# Side-chain replacements in an antibody Fv against a LytR/AlgR family regulator

The target was a LytR/AlgR family response regulator transcription factor from Emticicia.

Target sequence: MTQINLNFKTSILPNEMMYFVAGINYTIIYYKNRTEIICVPLKKIEEKLQSYPFCRIHKSYLVNVNYMSDRKTRYLIEMTDNSILTISRRKTSAFKKFLKKNASVKALTKKRVINADYPAPESK

Starting Fv, with each chain numbered sequentially: VH: EVKLEESGGGLVQPGGSMKLSCAASGFTPGDVFMDWVRQSPEKGLEWVAEIGDDVSDGAIHYAESVKGRFTVSRDDSKSSVYLQMNSLRAEDTGIYYCSGDDFDYWGQGTLVTVSA VL: QVVLTQSPGIMSASPGEKVTITCSASSSVLEMYWFQQKPGTSPKLWIYSTSDLESGVPARFRGSGSGTSYSLTISRMEAEDAATYYCQQPLYYPVTFGGGTKLEIK

Folding the sequences together gives this model.
Amino acid sequence: MTQINLNFKTSILPNEMMYFVAGINYTIIYYKNRTEIICVPLKKIEEKLQSYPFCRIHKSYLVNVNYMSDRKTRYLIEMTDNSILTISRRKTSAFKKFLKKNASVKALTKKRVINADYPAPESK
Amino acid sequence: EVKLEESGGGLVQPGGSMKLSCAASGFTPGDVFMDWVRQSPEKGLEWVAEIGDDVSDGAIHYAESVKGRFTVSRDDSKSSVYLQMNSLRAEDTGIYYCSGDDFDYWGQGTLVTVSA
Amino acid sequence: QVVLTQSPGIMSASPGEKVTITCSASSSVLEMYWFQQKPGTSPKLWIYSTSDLESGVPARFRGSGSGTSYSLTISRMEAEDAATYYCQQPLYYPVTFGGGTKLEIK
Repeated sequence: MTQINLNFKTSILPNEMMYFVAGINYTIIYYKNRTEIICVPLKKIEEKLQSYPFCRIHKSYLVNVNYMSDRKTRYLIEMTDNSILTISRRKTSAFKKFLKKNASVKALTKKRVINADYPAPESK
Repeated sequence: EVKLEESGGGLVQPGGSMKLSCAASGFTPGDVFMDWVRQSPEKGLEWVAEIGDDVSDGAIHYAESVKGRFTVSRDDSKSSVYLQMNSLRAEDTGIYYCSGDDFDYWGQGTLVTVSA
Repeated sequence: QVVLTQSPGIMSASPGEKVTITCSASSSVLEMYWFQQKPGTSPKLWIYSTSDLESGVPARFRGSGSGTSYSLTISRMEAEDAATYYCQQPLYYPVTFGGGTKLEIK
């Protein structure tokens, strides 16, 4: 596995990365067992990971599709750490095309048959 | 040009059955999420059912009020989505819309009247 | 399920007036969608993902909100804006709509 340099201090192995979350001037890296904050725009990270199975599902989310565990609704996915992320409407077509090209993710959609309903979180 | 056209509505007695069809042109139904939505003066807009795209393996979800009575299906070779409605009740009366591509496209609707 | 309550149920506005329609959710949602419907026609997606205007929607429309409180605003009412507006949350099952706000021109 090739390390990818994100900046002077941070290098990653793509297979250890679950997803990235953009803030205003930073990006949060979600590893399998820890998180890290870096001052690198999500767009630049996306460019460096073009050849890996990362999909931009939202202006704020870049996800490794190998760590997606479930599709809860047309707009909601669950990651293997039980995080719920939103697929933006503008990204749904690109997300579908990405999944069709990545045959390993097709088993994820079959898992959805068992989880037919996903209710909203209850209010306090 | 994307078009959706519902058909199959009409008058039916309570307890009866009816099958609605939605003919799609300009796209294949399996490429997008498709929904049935109904409208009545008493309830307004009410989501009825969803059938997912091919990536979602056509996963199906129903409103609680229609579970066990309605069945949604898709036939991509006919570019059509169907809603089989059984054990119909007066509260099922309304205009039934077929909607596609995450509610981006809507047909004209077909009227279903459930009355003794 | 998420119950969406729109306010007001009916309102009138003169041309050029600012109009605000609200949608309150019974539990936190991530995004709100808005539909416009004129008599005898199907609903049209108008605003998606809370604040994004669908293609062809005039720039005088704005969507905003978060959590349980969302709104649709028209900066300057025009006669063609008279319609019924529905909010919708499509993110959680069951997909739900608000009861609608009928907007009339004075």

All structures and binding effects described here were computed, not measured.

## 1. Light Y33R

Light Tyr33, in CDR-L1, lay against target Tyr75 and hydrogen-bonded to it. Its replacement by arginine was predicted to impair binding, and the starting design remained the parent. The mutant could not be placed reliably on the target. A flexible cation was probably a poor substitute for an aromatic ring on this arginine-rich surface.

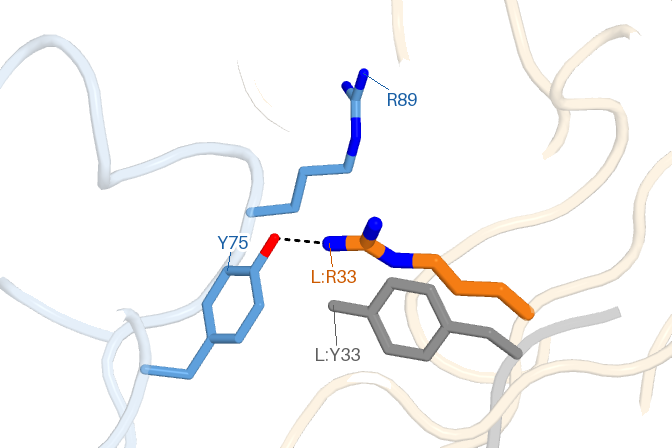
Light Y33R, with the old side chain in gray, the new one in orange, and target Tyr75 and Arg89 in blue. Each close-up shows one of several predicted models, with close polar atoms joined by dashes; only those that persist from model to model count as bonds in the text.

## 2. Heavy D104E and light L91D/Y93W

Heavy Asp104 in CDR-H3 formed a salt bridge with target Arg89. In CDR-L3, light Leu91 touched target Tyr75 and Leu76, while light Tyr93 met Thr73 and paired with the backbone of Tyr118. The mutant ranked far worse and was discarded. No dependable complex emerged. Placing a carboxylate against nonpolar side chains may have been costly, but no single replacement could be blamed.

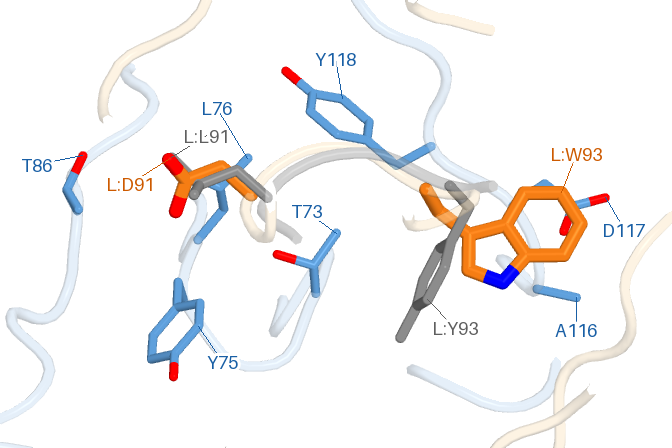
Light Y93W and L91D, overlaid on the parent's pose near target Thr73, Tyr75, Leu76 and Tyr118.

## 3. Light Y93H

Light Tyr93, with its contacts to target Thr73 and the Tyr118 backbone, was next changed alone, to histidine. The modelled interaction got stronger, and this mutant became the parent.

Histidine kept those contacts, reached target Asp117 and added a side-chain hydrogen bond to the Tyr118 backbone. Heavy Ile60 and His61 also engaged target Asn115, although heavy Phe33 lost touch with Arg71. The smaller ring, with its hydrogen-bonding nitrogens, seemed better matched to the exposed backbone of this target loop.

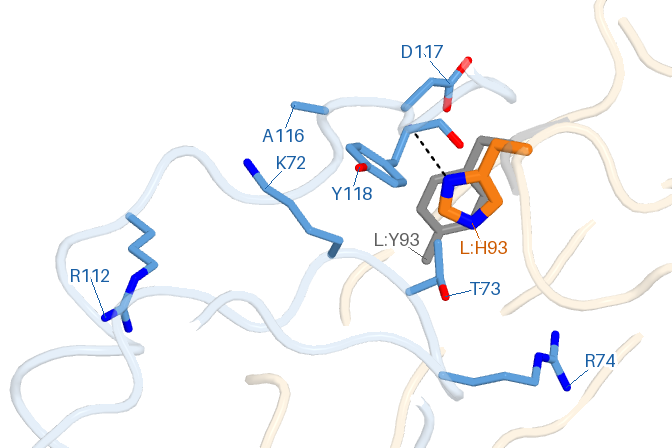
Light Y93H beside target Thr73, Asp117 and Tyr118.

## 4. Heavy V32I and light Y33F/Y92K

Heavy Val32 in CDR-H1 only grazed target Lys96, and light Tyr33 rested on Tyr75. Light Tyr92 in CDR-L3 nestled among target Leu76, Tyr118, Pro119, Ala120 and Pro121. The predicted effect was strongly negative, so the parent was kept. The binding geometry was uncertain, but lysine in that largely nonpolar patch was a plausible cause.

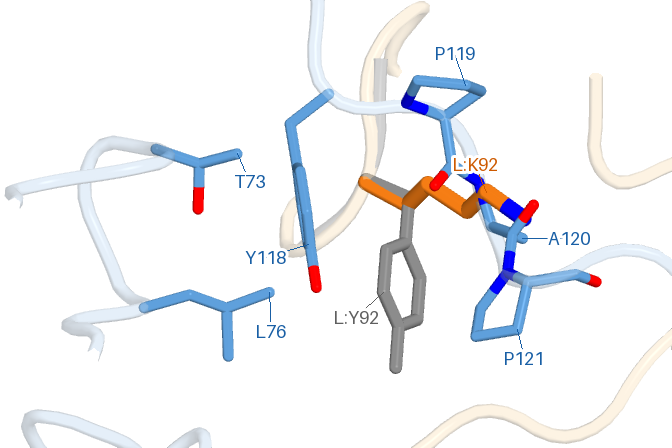
Light Y92K, superimposed on the parent's pose, with target Leu76 and Tyr118 to Pro121.

## 5. Light D52N

Light Asp52 in CDR-L2 had no persistent partner on the target. Asparagine was predicted to be tolerated, with no clear gain, and was not adopted. It too made no lasting contact. Light Tyr48 and Glu54 lost polar bonds to target Arg90 and Arg89, respectively, while heavy Phe33 regained Arg71. The charge at light position 52 appeared to matter little in this parent.

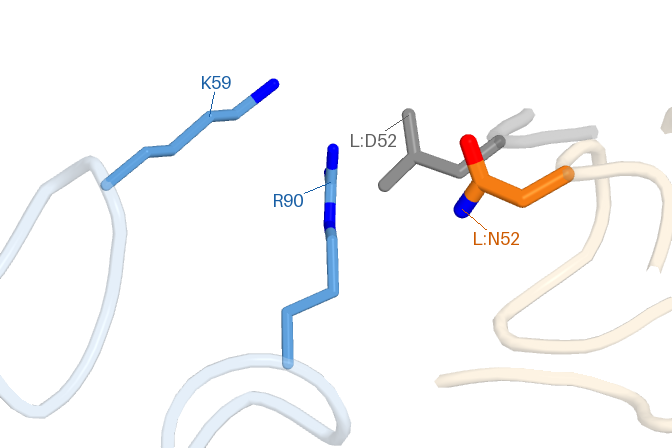
Light D52N with target Lys59 and Arg90.

## 6. Heavy D104E and light E31N/S49I

Heavy Asp104 paired with target Arg89, which light Ser49 merely brushed, and light Glu31 in CDR-L1 hydrogen-bonded to target His58. Together the replacements were predicted to be highly damaging and were dropped. There was no trustworthy structure to explain the loss. Heavy D104E had also appeared in mutant 2, which made it suspect without isolating its effect.

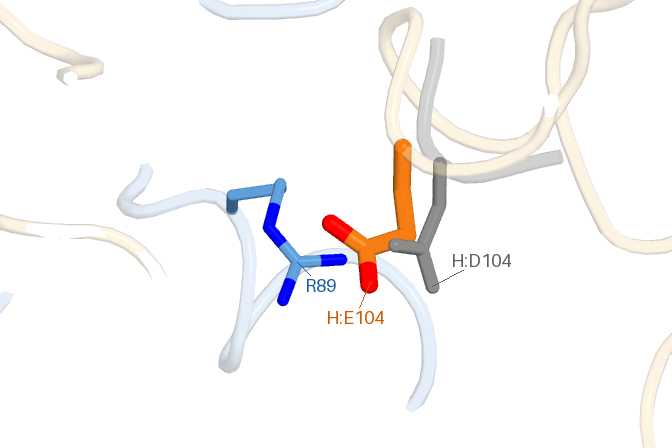
Heavy D104E and target Arg89.

## 7. Heavy F33L/E50L/D102E

These positions, one from each heavy CDR, converged on target Arg74. Heavy Phe33 lay against it, while heavy Glu50 and Asp102 formed salt bridges to it, the latter also touching Tyr75. The modelled interaction became much weaker, and the parent stayed. Although no reliable pose was found, the arginine's binding site had probably been disrupted by removing a ring and an acid while lengthening another acid.

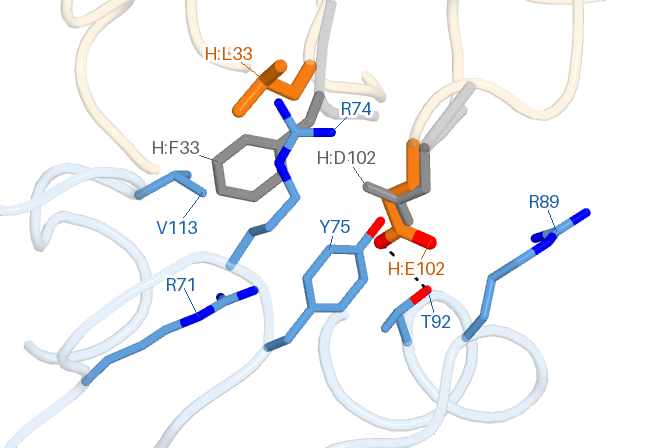
Heavy D102E and F33L around target Arg71, Arg74 and Tyr75.

## 8. Heavy E50D/V55L and light H93S

In CDR-H2, heavy Glu50 bridged to target Arg74, and heavy Val55 leaned on the helical residues Lys96, Leu99 and Lys100. Light His93 held target Thr73, Asp117 and Tyr118. This combination ranked far worse and was set aside.

Heavy Asp50 preserved the salt bridge, and heavy Leu55 kept target Lys96 and Leu99 but not Lys100. Light Ser93 scarcely reached Thr73, and heavy framework contacts with target Asn115 and Asp117 disappeared. A looser hold on that loop was a likely explanation, though not an isolated one.

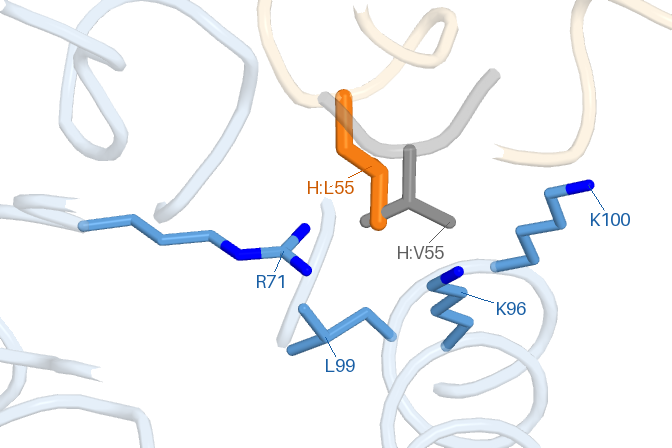
Heavy V55L near target Lys96, Leu99 and Lys100.

## 9. Heavy D31P and light L91I/Y92F

Heavy Asp31 in CDR-H1 bound target Lys96 through both its backbone and its charge. Light Leu91 covered target Tyr75 and Leu76, and light Tyr92 sat between Leu76 and the Tyr118 to Pro121 segment. The predicted effect was neutral, and the parent was retained.

Both new light-chain residues reproduced the old contacts, suggesting that the hydroxyl of light Tyr92 was dispensable. Proline kept the backbone hydrogen bond but gave up the salt bridge. New bridges from heavy Asp53 and Asp54 to target Lys96 and Lys100 may have compensated.

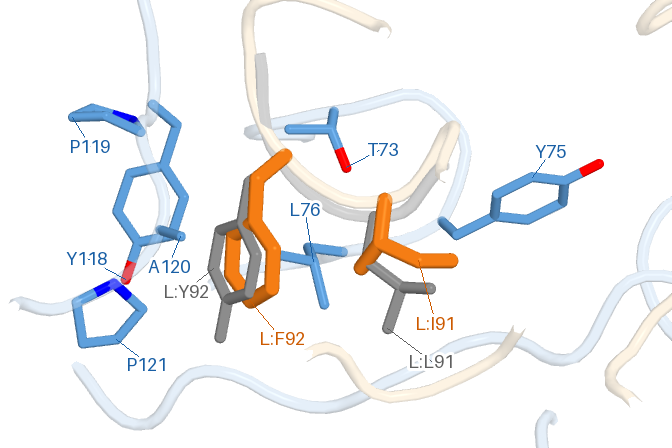
Light Y92F and L91I with target Tyr75, Leu76 and Tyr118 to Pro121.

## 10. Heavy S56D/D102N and light E54P

Heavy Ser56 in CDR-H2 lay just within reach of target Arg71. Heavy Asp102 formed a salt bridge with target Arg74, as did light Glu54 in CDR-L2 with Arg89. The set was predicted to improve binding and was carried forward.

Heavy Asn102 hydrogen-bonded to Arg74 and still touched Tyr75, heavy Asp56 grazed Arg71 and Thr109, and light Pro54 had no stable partner. Elsewhere, the backbone of heavy Asp101 bonded to target Arg89, heavy Phe33 met Arg71, and light His93 settled against Tyr118. These gains may have outweighed the lost salt bridges, but the credit could not be divided among the replacements.

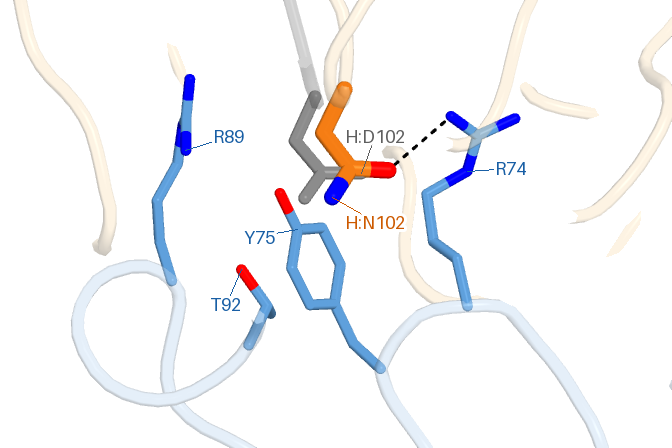
Heavy D102N beside target Arg74, Tyr75 and Arg89.

## 11. Heavy F33Y and light S49I/P90I

Heavy Phe33 contacted target Arg71 and Arg74, light Ser49 lightly touched Arg89, and light Pro90 in CDR-L3 abutted Tyr75. The mutant ranked far below its parent and went no further. Its placement on the target was unresolved. All the new side chains were larger, so crowding was possible, and light S49I had also been present in mutant 6.

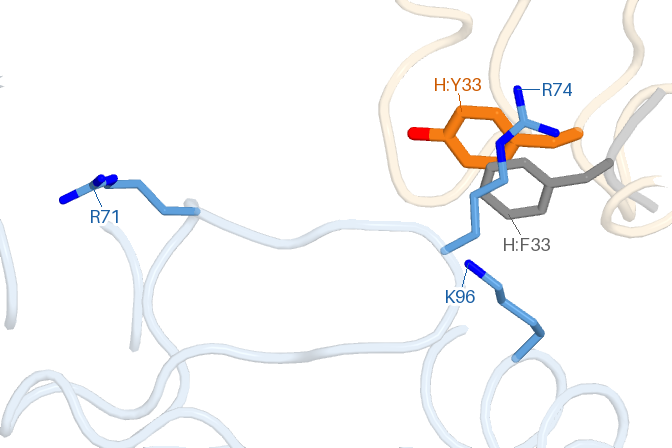
Heavy F33Y with target Arg71, Arg74 and Lys96.

## 12. Heavy V55S

Heavy Val55 rested on the target helix at Lys96, Leu99 and Lys100. With serine there, the modelled interaction was essentially unchanged, and valine was kept. Serine touched only Lys96, which lost its bonds to heavy Gly30 and Asp31. The contacts alone did not explain this tolerance; perhaps the helix contributed little.

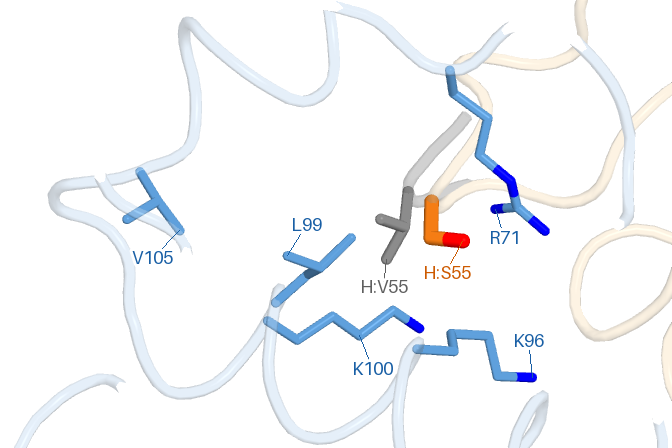
Heavy V55S facing target Lys96, Leu99 and Lys100.

## 13. Light Y92N

The ring of light Tyr92 spanned target Leu76 and Tyr118 to Pro121. Asparagine was predicted to impair binding severely, so tyrosine stayed. The small amide made only glancing contact with target Thr73 and Leu76, and heavy His61 let go of Asn115. Taken with the mutants carrying phenylalanine and lysine, this single replacement suggested a need for a broad aromatic surface here.

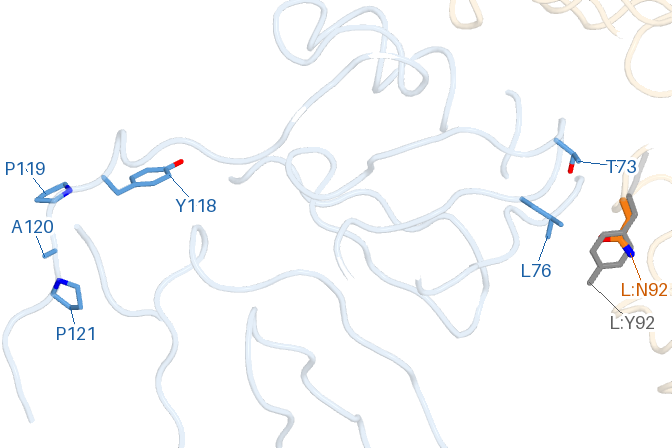
Light Y92N among target Thr73, Leu76 and Tyr118 to Pro121.

## 14. Light D52N/L91F/V95I

In this parent, light Asp52 formed a salt bridge with target Arg90. Light Leu91 touched Tyr75 and Leu76 and bonded through its backbone to Thr73, while light Val95, also in CDR-L3, skimmed target Arg74. The replacements were predicted to be advantageous and were adopted.

Light Asn52 lost the bridge, whereas light Phe91 and Ile95 kept their predecessors' contacts. Heavy Asp56 gained a backbone hydrogen bond to target Arg112, and heavy His61 shifted its hydrogen bonding to the Ala116 backbone. Phenylalanine may have covered Tyr75 and Leu76 more fully, but it was never tested alone.

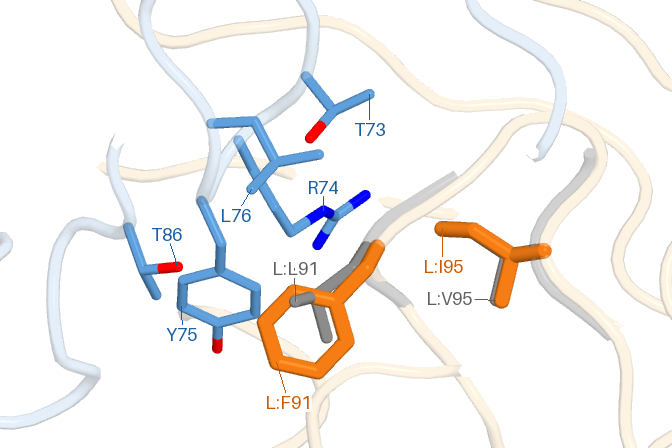
Light L91F and V95I with target Thr73, Arg74, Tyr75 and Leu76.

## The resulting design and what the predictions favored

Mutant 14 was the best design, ranking far better than the start, with a confidently modelled interface. It carried heavy S56D/D102N and light D52N/E54P/L91F/Y93H/V95I.

Final Fv: VH: EVKLEESGGGLVQPGGSMKLSCAASGFTPGDVFMDWVRQSPEKGLEWVAEIGDDVDDGAIHYAESVKGRFTVSRDDSKSSVYLQMNSLRAEDTGIYYCSGDNFDYWGQGTLVTVSA VL: QVVLTQSPGIMSASPGEKVTITCSASSSVLEMYWFQQKPGTSPKLWIYSTSNLPSGVPARFRGSGSGTSYSLTISRMEAEDAATYYCQQPFYHPITFGGGTKLEIK

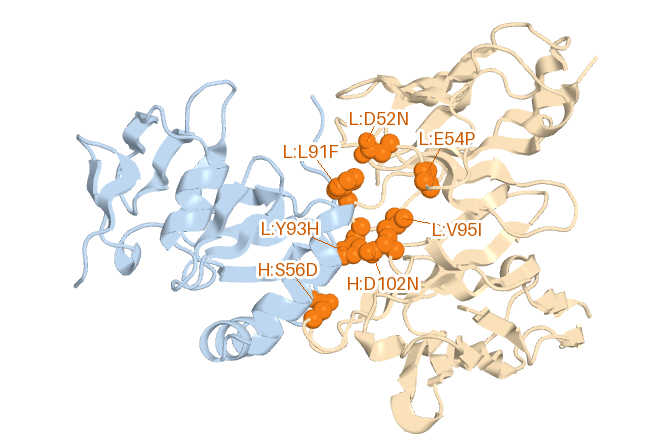
The whole final complex, with the target in pale blue, the binder in pale orange and side chains that differ from the start as orange spheres.

The clearest preferences lay in CDR-L3. The predictions favored an aromatic ring at light 92, against target Leu76 and Tyr118 to Pro121, and histidine at light 93, bonding to the Tyr118 backbone. Less directly, they favored a hydrophobic residue at light 91, with light Tyr33 and Pro90 completing the cover over target Tyr75.

On the heavy chain, the favored arrangement enclosed target Arg74 with the rings of Phe33 and Phe103, the acids Asp35 and Glu50, and the amide of Asn102. Heavy Asp56, Ile60, His61 and Lys67 held the target loop from Arg112 to Asp117. Not every salt bridge was needed, since the acids at heavy 102 and light 52 and 54 were lost in improved mutants, and heavy 55 tolerated a small polar residue.

The predictions argued directly against arginine at light 33 and asparagine at light 92. On the weaker evidence of combined replacements, they also disfavored charge at light 91 or 92, serine or tryptophan at light 93, heavy D104E, light S49I and wholesale changes around target Arg74.